Engineer: The target is NrdH-redoxin from Micrococcaceae, a small redox protein that passes electrons to ribonucleotide reductase. The sequence, possibly one domain of the protein, is MCLAQRKKPSVDLKLLTKPECHLCAAAKQTMDEITSEYNIGWQEISTTDHPELAEQFAEEIPVLFINDKQRDFWVIDPARLRLMIEAGLES
The binder is a 93-residue minibinder, and its starting sequence is GLHSNRGILKFKVAPGREEEVLRIVNSIIARLLKIPKVSRVEARIRDKGIILIIAALDDKDSLAVIKRFLEAVREEVSKIPAVKDIEIILKAN

This is the structural model for those sequences.
């Protein structure tokens, strides 16, 4: 892969979590592991600070948003996350 | 804002039959989702006696596509004797 740096990569990663969330710890671990491979960050969004999101996404948390669109939920698939990050970095 | 078009198919399962029904549901989903162009679809046991199936889109697909898919799933799931009270909920952001 020959990547010419044209502009700052615009892969915005957010994980919506809640307190007492069985699946959230594993999802955060996957986010940490995969994003470190690409030297990029991600943002945790807690329902504690966003009760409207708790209502909207109650059945799906944890939810992965990439560029503000839901791309994964519950168990974050590392292979799929890698592919989506790579696609975002290439654009 | 955060954006998501998705649908939820929720149903009750006779207690103790959840894992058996989930295996059947995953087989149904695999058959109906032949071409992996569009949706992320997952099923899980939510609580004792309740299974959820969530279909969420990766790209521009509309709620109509999600609805048609979940209706096909509902048709198959309704044939499972241990299943009752099937509900589809469509959500857009």
């Amino acid at each position: 892969m020959c990547l010419a740096q044209r502009k700052k990569p615009s892969v915005d990663l957010k994980l919506l979590t809640k307190p007492e969330c069985h699946l959230c710890a594993a999802a955060k671990q996957t986010m940490d592991e995969i994003t470190s491979e690409y030297n990029i960050g991600w943002q945790e969004i807690s329902t504690t600070d966003h009760p409207e999101l708790a209502e909207q996404f109650a059945e799906e948390i944890p939810v992965l948003f990439i560029n503000d669109k839901q791309r994964d939920f519950w168990v974050i698939d590392p292979a799929r996350l890698r592919l989506m990050i790579e696609a975002g970095l290439e654009s | 804002g955060l954006h998501s078009n998705r649908g939820i198919l929720k149903f009750k399962v006779a207690p103790g039959r959840e894992e058996e029904v989930l295996r059947i549901v995953n087989s149904i989903i695999a058959r109906l989702l032949k071409i992996p162009k569009v949706s992320r679809v997952e099923a899980r046991i939510r609580d004792k006696g309740i299974i959820l199936i969530i279909a969420a889109l990766d790209d521009k697909d509309s709620l109509a596509v999600i609805k048609r898919f979940l209706e096909a799933v509902r048709e198959e799931v309704s044939k499972i004797p241990a299943v009752k009270d099937i509900e589809i909920i469509l959500k857009a952001n």
What does the site look like?

Analyst: First, a caution: the structures and the verdicts on binding are all computed, none measured. In the starting model, the binder lays strands across a mixed surface of the target. Glu59 and Glu60 make one part acidic, Phe73 and Trp74 make another aromatic, and Gln56, Phe57, Asp68, Gln70 and Asp72 lie around them. The binder's Arg6 and Arg46 pair with the target's glutamates, its Arg40 pairs with Asp72, and its Ile54 covers the aromatic pair.

Engineer: Take p.Ile8Trp on binder strand 1. What happens?

Analyst: Ile8 packs against the target's Glu59. With tryptophan there, the modelled interaction gets much weaker, and the starting design remains the running best. The model gives no reliable placement, so the new contacts can't be read. Tryptophan's extra bulk may be hard to fit here, but that is only a guess.

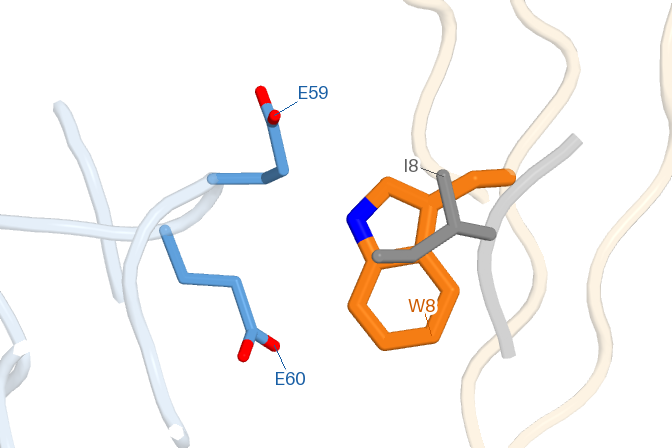
Close-up of p.Ile8Trp, with the old side chain in gray, the new one in orange and the target's Glu59 and Glu60 in blue. Only one of the repeated predictions is pictured each time, with dashes for its possible hydrogen bonds; the text goes by what most predictions agree on, which may be fewer bonds.

Engineer: Next is p.Arg40Thr + p.Lys91Arg, on strands 2 and 4. What do the old residues do?

Analyst: Arg40 forms a salt bridge with the target's Asp72, packs on Phe73 and hydrogen-bonds to the backbone of Val75, though it also sits near the like-charged Arg80. Lys91 hydrogen-bonds to the backbone of Gln56. With both replaced, the modelled interaction is much weaker, and the start is kept. Again there is no trustworthy pose. Threonine has no charge to offer Asp72, which may contribute, but the pair can't be separated.

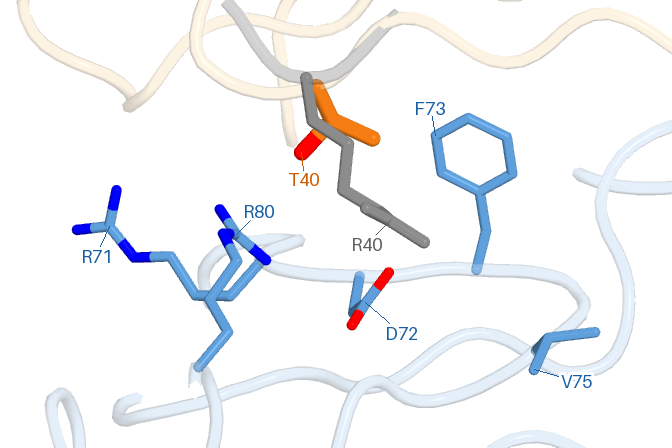
Close-up of p.Arg40Thr, laid onto the earlier design's pose, with the target's Arg71, Asp72, Phe73, Val75 and Arg80.

Engineer: And p.Gly1Tyr + p.Ile54Arg, one in the leading loop and one on strand 3?

Analyst: Gly1 makes only slight contact with the target's Asp68, while Ile54 packs on Glu59, Glu60, Phe73 and Trp74. This design is weaker in the model, so the running best is unchanged. Arg54 does gain a salt bridge with Glu60 and a hydrogen bond to Gln70, and Tyr1 packs on Leu53. But Arg54 no longer touches Trp74, and the binder's Leu2 gives up Leu53. Perhaps the new polar contacts don't repay the lost nonpolar cover, though the two substitutions came together.

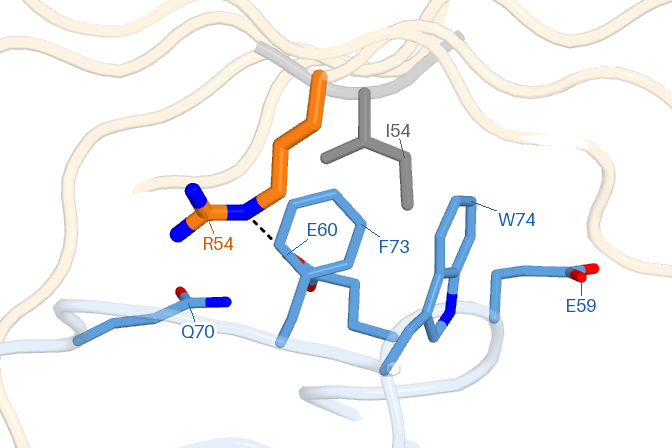
Close-up of p.Ile54Arg with the target's Glu59, Glu60, Gln70, Phe73 and Trp74.

Engineer: What about p.Arg6Asn on strand 1, by itself?

Analyst: Arg6 is busy: it has a salt bridge with the target's Glu60, a hydrogen bond to the backbone of Gln56 and packing on Phe57. Asparagine makes the modelled interaction weaker, and the start still leads. Asn6 hydrogen-bonds to Glu60 and Gln70, and the binder's Lys91 picks up a salt bridge with Glu60. The likely cost is charge, since asparagine is neutral and can't form the salt bridge itself.

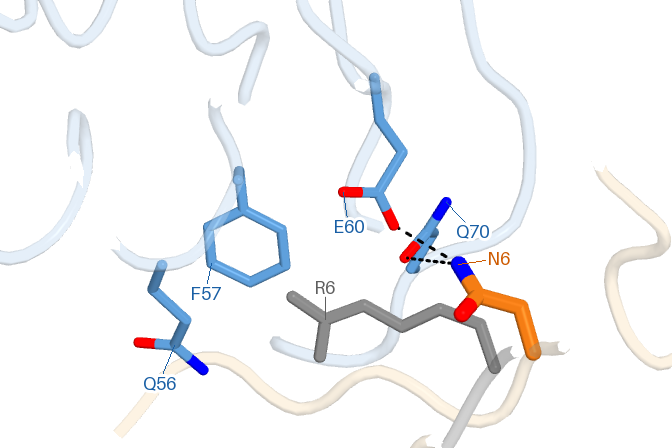
Close-up of p.Arg6Asn with the target's Gln56, Phe57, Glu60 and Gln70.

Engineer: Now p.Leu2Tyr + p.Ile54Leu, again pairing the leading loop with strand 3?

Analyst: Leu2 packs on the target's Leu53, Phe65 and Asp68, and Ile54 has the contacts already described. Here the modelled interaction gets stronger, so both substitutions are carried forward in a new running best. Tyr2 keeps its predecessor's contacts, adds packing on Lys14 and Ile45, and hydrogen-bonds to Lys14. Leu54 has no steady contact with the target. Nearby, the binder's Lys10 gains a salt bridge with Glu59, Arg46 hydrogen-bonds to that residue's backbone, and Ile51 packs on it, while Leu52 and Ala56 lose their contacts. Strand 3 seems to present different residues to the target, but which substitution matters more is open.

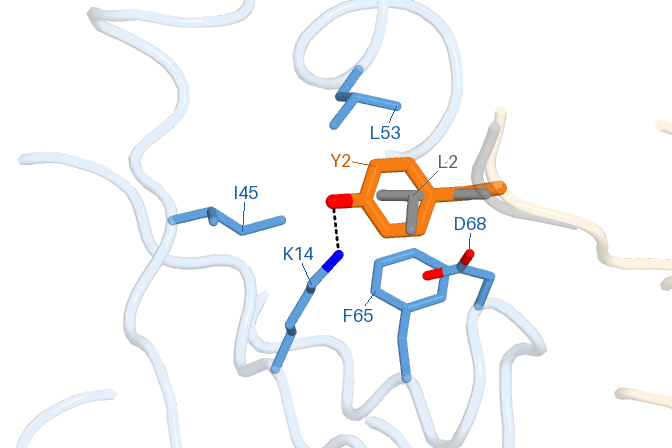
Close-up of p.Leu2Tyr with the target's Lys14, Ile45, Leu53, Phe65 and Asp68.

Engineer: On that design, what does p.Ile53Met + p.Lys91Arg do?

Analyst: Ile53 now holds the place Ile54 had at the start, against the target's Glu59, Glu60, Phe73 and Trp74. Lys91 still bonds to the backbone of Gln56. The modelled interaction weakens, and the running best stands. Arg91 keeps the hydrogen bond, but Met53 has no steady contact. Instead the binder's Leu52 and Leu54 meet the target, and the contacts of Lys10 and Ile51 with Glu59 disappear, as does Arg46's hydrogen bond. Strand 3 appears to have switched back to its earlier facing; the contacts don't show why.

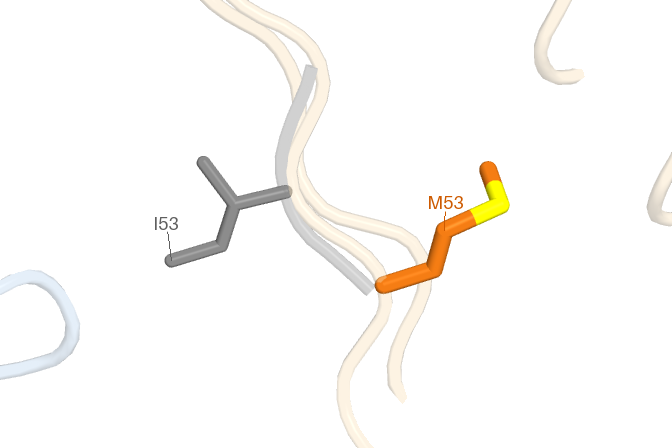
Close-up of p.Ile53Met, with the old binder laid onto the new pose and no target residue close enough to be drawn.

Engineer: Then p.Tyr2Leu, which restores the original residue in the loop?

Analyst: Tyr2 packs on the target's Lys14, Ile45, Leu53, Phe65 and Asp68 and hydrogen-bonds to Lys14. Taking it away leaves the modelled interaction about level, so the running best, tyrosine included, is retained. Leu2 keeps Leu53, Phe65 and Asp68 but loses Lys14 and Ile45. This design is the start plus p.Ile54Leu alone, which suggests that Leu54 accounts for most of the earlier gain.

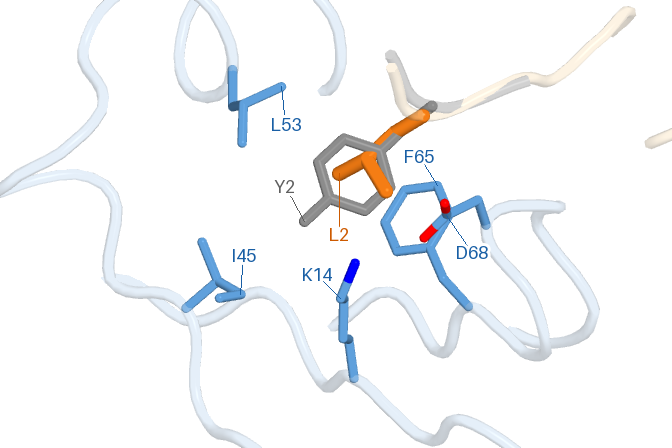
Close-up of p.Tyr2Leu with the target's Lys14, Ile45, Leu53, Phe65 and Asp68.

Engineer: Strand 4 again, with p.Lys91Phe as the only substitution?

Analyst: Lys91's hydrogen bond to the backbone of the target's Gln56 is what's at stake. The modelled interaction gets weaker, and the design is set aside. Phe91 only grazes Gln56. Its side chain has no polar group to replace the lost hydrogen bond, which probably explains the drop.

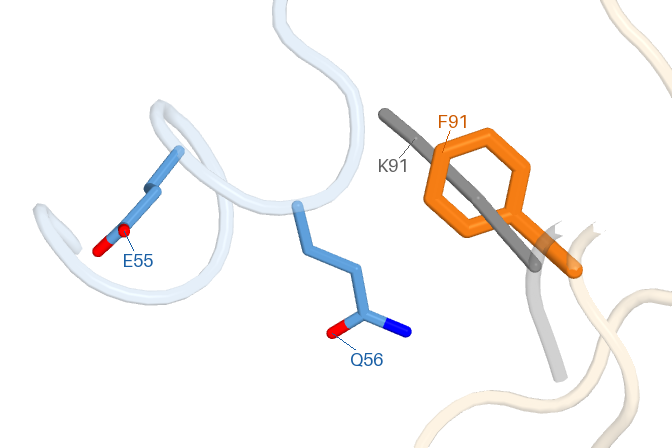
Close-up of p.Lys91Phe with the target's Glu55 and Gln56.

Engineer: And p.Lys91Asp, at the same position?

Analyst: The same hydrogen bond is in play, but now the charge is reversed. In the model the interaction becomes much weaker, and the running best doesn't change. No dependable pose comes back. A negative side chain near the target's Glu55 and Glu60 would be expected to meet repulsion, a plausible reason for the larger loss.

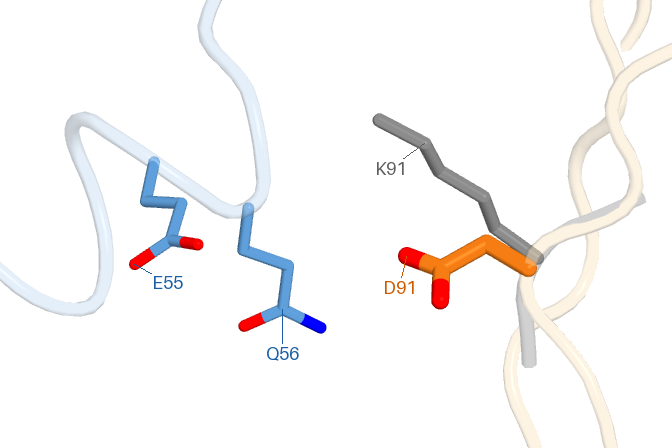
Close-up of p.Lys91Asp, laid onto the earlier design's pose, with the target's Glu55 and Gln56.

Engineer: How does p.Arg6Asn fare on this newer background?

Analyst: Arg6 has the same role as before: a salt bridge with the target's Glu60, packing on Phe57 and a hydrogen bond to the backbone of Gln56. Much weaker is the modelled verdict, so arginine stays. Asn6 keeps only a hydrogen bond to Glu60, and once more the binder's Lys91 forms a salt bridge there. The loss of Arg6's charge again looks like the likeliest cause.

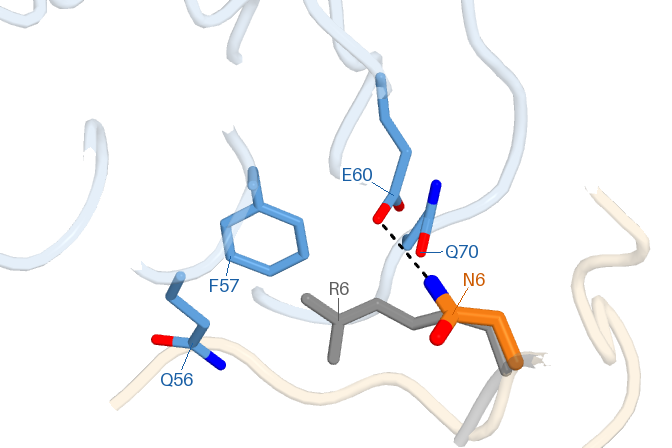
Close-up of p.Arg6Asn on the newer background, with the target's Gln56, Phe57, Glu60 and Gln70.

Engineer: Consider p.Ser4Val, also on strand 1?

Analyst: Ser4 packs on the target's Phe57 and Gln70 and hydrogen-bonds to Gln70. Valine makes the modelled interaction much weaker, and serine is kept. Val4 still packs on both residues, but its hydrogen bond is gone, and so is the backbone pairing between the binder's His3 and Gln70. Valine's nonpolar side chain can't satisfy the polar glutamine, which may be the heart of it.

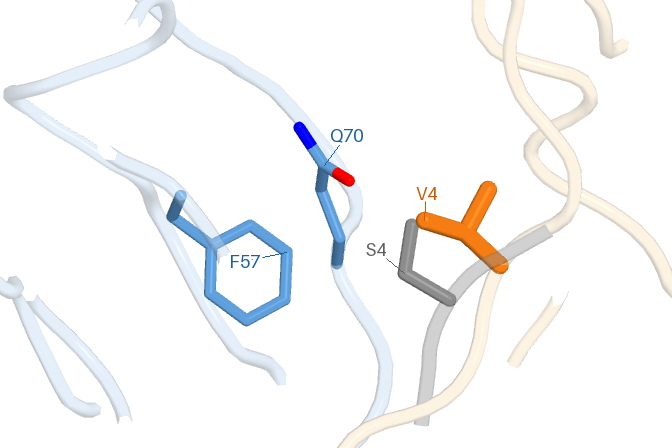
Close-up of p.Ser4Val with the target's Phe57 and Gln70.

Engineer: Position 2 once more, this time p.Tyr2Lys?

Analyst: Tyr2's contacts run from the target's Lys14 to Asp68, as described. With lysine, the modelled interaction gets weaker, and tyrosine remains. The whole pose shifts: Lys2 merely brushes Lys69, the binder's His3 loses its backbone hydrogen bonds to Asp68 and Gln70, and Leu52 and Leu54 turn up at the interface. Lysine brings a positive charge to a place where Lys14 and Lys69 are already positive, so repulsion is a reasonable inference.

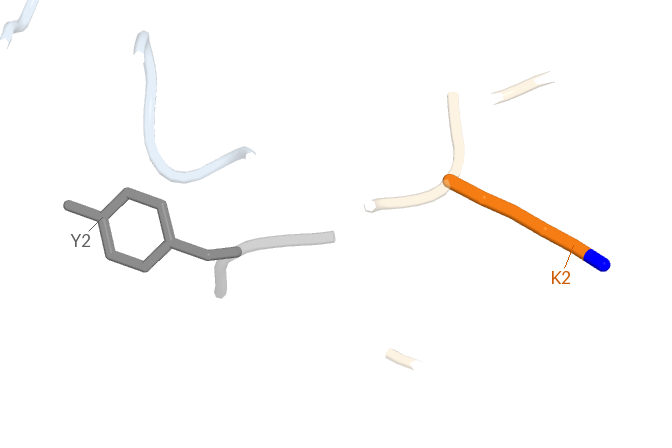
Close-up of p.Tyr2Lys, with the old binder laid onto the new pose and no target residue close enough to be drawn.

Engineer: What of p.Gly1Ala + p.Ala55Asp, in the loop and on strand 3?

Analyst: Gly1 has only faint contact with the target's Asp68, and Ala55 packs on Phe73. Together the substitutions leave the modelled interaction much weaker, and neither is adopted. The pose is too uncertain to read. Aspartate would put a charge against the nonpolar Phe73, a likely problem, though the pair isn't separated.

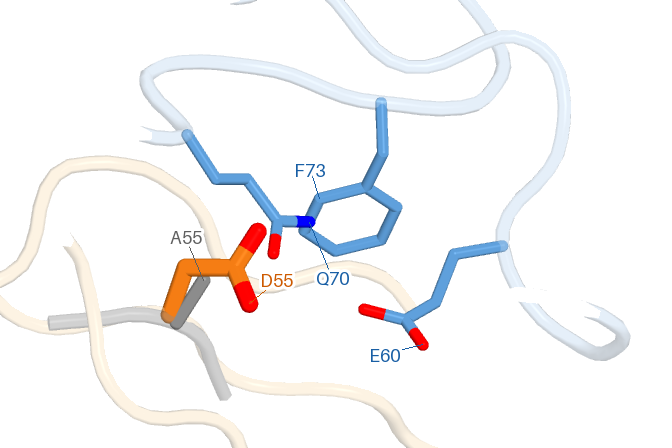
Close-up of p.Ala55Asp, laid onto the earlier design's pose, with the target's Glu60, Gln70 and Phe73.

Engineer: And p.Ala55Leu, alone at that strand 3 position?

Analyst: The starting point is the same: a small alanine against the target's Phe73. Now the modelled interaction gets much stronger, and p.Ala55Leu joins the running best. Leu55 packs on Gln70 and Arg71 as well as Phe73. A larger nonpolar side chain probably covers more of this surface, and as a single substitution it earns the credit.

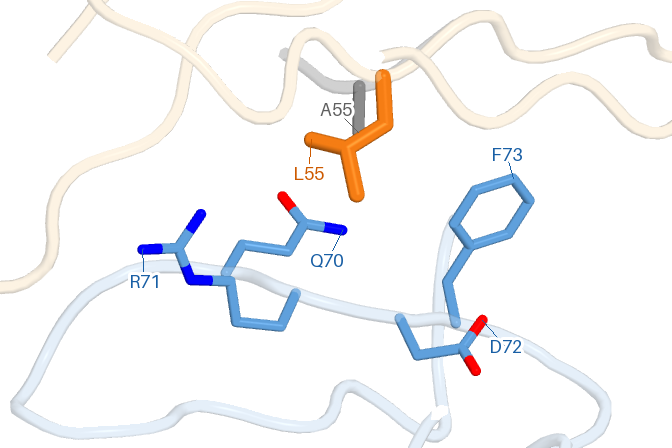
Close-up of p.Ala55Leu with the target's Gln70, Arg71, Asp72 and Phe73.

Engineer: With Leu55 in place, what does p.Arg44Met + p.Leu57Glu do?

Analyst: Arg44 packs on the target's Trp74. Leu57, in the loop after strand 3, packs on Arg71 and hydrogen-bonds to it through its own backbone. The modelled interaction is essentially unchanged, so the running best keeps its place. Met44 still packs on Trp74, while Glu57 has no steady contact. The binder's Asp58 now packs on Lys69, and Arg46 no longer packs on Glu59. The contacts don't settle whether the two substitutions offset each other or simply matter little.

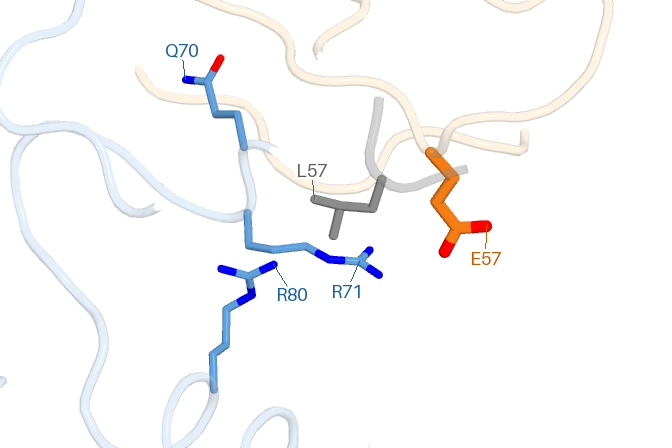
Close-up of p.Leu57Glu with the target's Gln70, Arg71 and Arg80.

Engineer: Then p.Arg6Ile + p.Glu42Tyr, on strands 1 and 2?

Analyst: Arg6 still pairs with the target's Glu60, and Glu42 packs on Phe73 and Trp74. This design comes out much weaker in the model and is not carried forward. Tyr42 keeps both aromatic contacts, but Ile6 packs on Gln70 and Phe73 instead, and the pose shifts. The binder's Tyr2 lets go of Lys14 and Leu53, and its Ser4 now hydrogen-bonds to Arg71's backbone and to Arg80. Isoleucine can't pair with Glu60, in keeping with the asparagine results, but Tyr42 may share the blame.

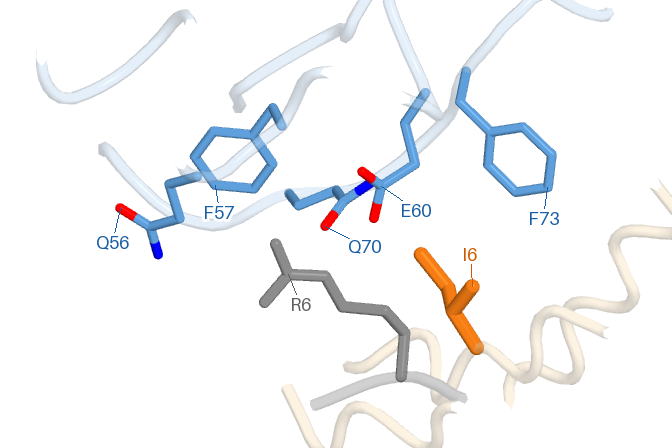
Close-up of p.Arg6Ile with the target's Gln56, Phe57, Glu60, Gln70 and Phe73.

Engineer: Which design is the best overall, and how does it compare with the start?

Analyst: It is the one carrying p.Leu2Tyr + p.Ile54Leu + p.Ala55Leu, and its modelled interaction is much stronger than the starting design's. Its sequence is GYHSNRGILKFKVAPGREEEVLRIVNSIIARLLKIPKVSRVEARIRDKGIILILLALDDKDSLAVIKRFLEAVREEVSKIPAVKDIEIILKAN

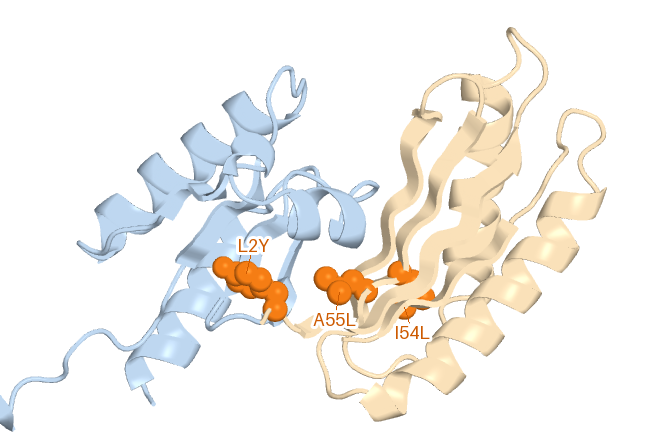
The whole final complex, with the target in pale blue, the binder in pale orange and the side chains that differ from the start as orange spheres.

Engineer: So what does this target want from a binder?

Analyst: The predictions favor positive charge against the target's Glu59 and Glu60. Arg6 is the best-supported case, since both asparagine trials weaken the model and isoleucine does too, though alongside another substitution. Arg46 and Lys10 also pair with Glu59 but were never varied. Arg40 suits Asp72 on paper; its only test was a joint one.

Over Phe73, strand 3 calls for nonpolar side chains of good size. Leucine at 55 is the clearest gain, while aspartate there failed in company with another change. Leucine at 54 seems to help without touching the target, perhaps through the strand's facing. Isoleucine at 53 covers Phe73 and Trp74, and methionine did worse in a paired trial.

Along the edge, position 2 accepts tyrosine or leucine about equally but not lysine. Position 4 favors a small polar serine that can bond to Gln70. Position 91 favors lysine: phenylalanine loses its hydrogen bond and aspartate does worse still, while arginine keeps the contact but was never tested alone.

What to avoid, then, is negative charge near the glutamates, extra positive charge near Lys14 and Lys69, and tryptophan at position 8. Positions 44 and 57 look more forgiving, at least when changed together.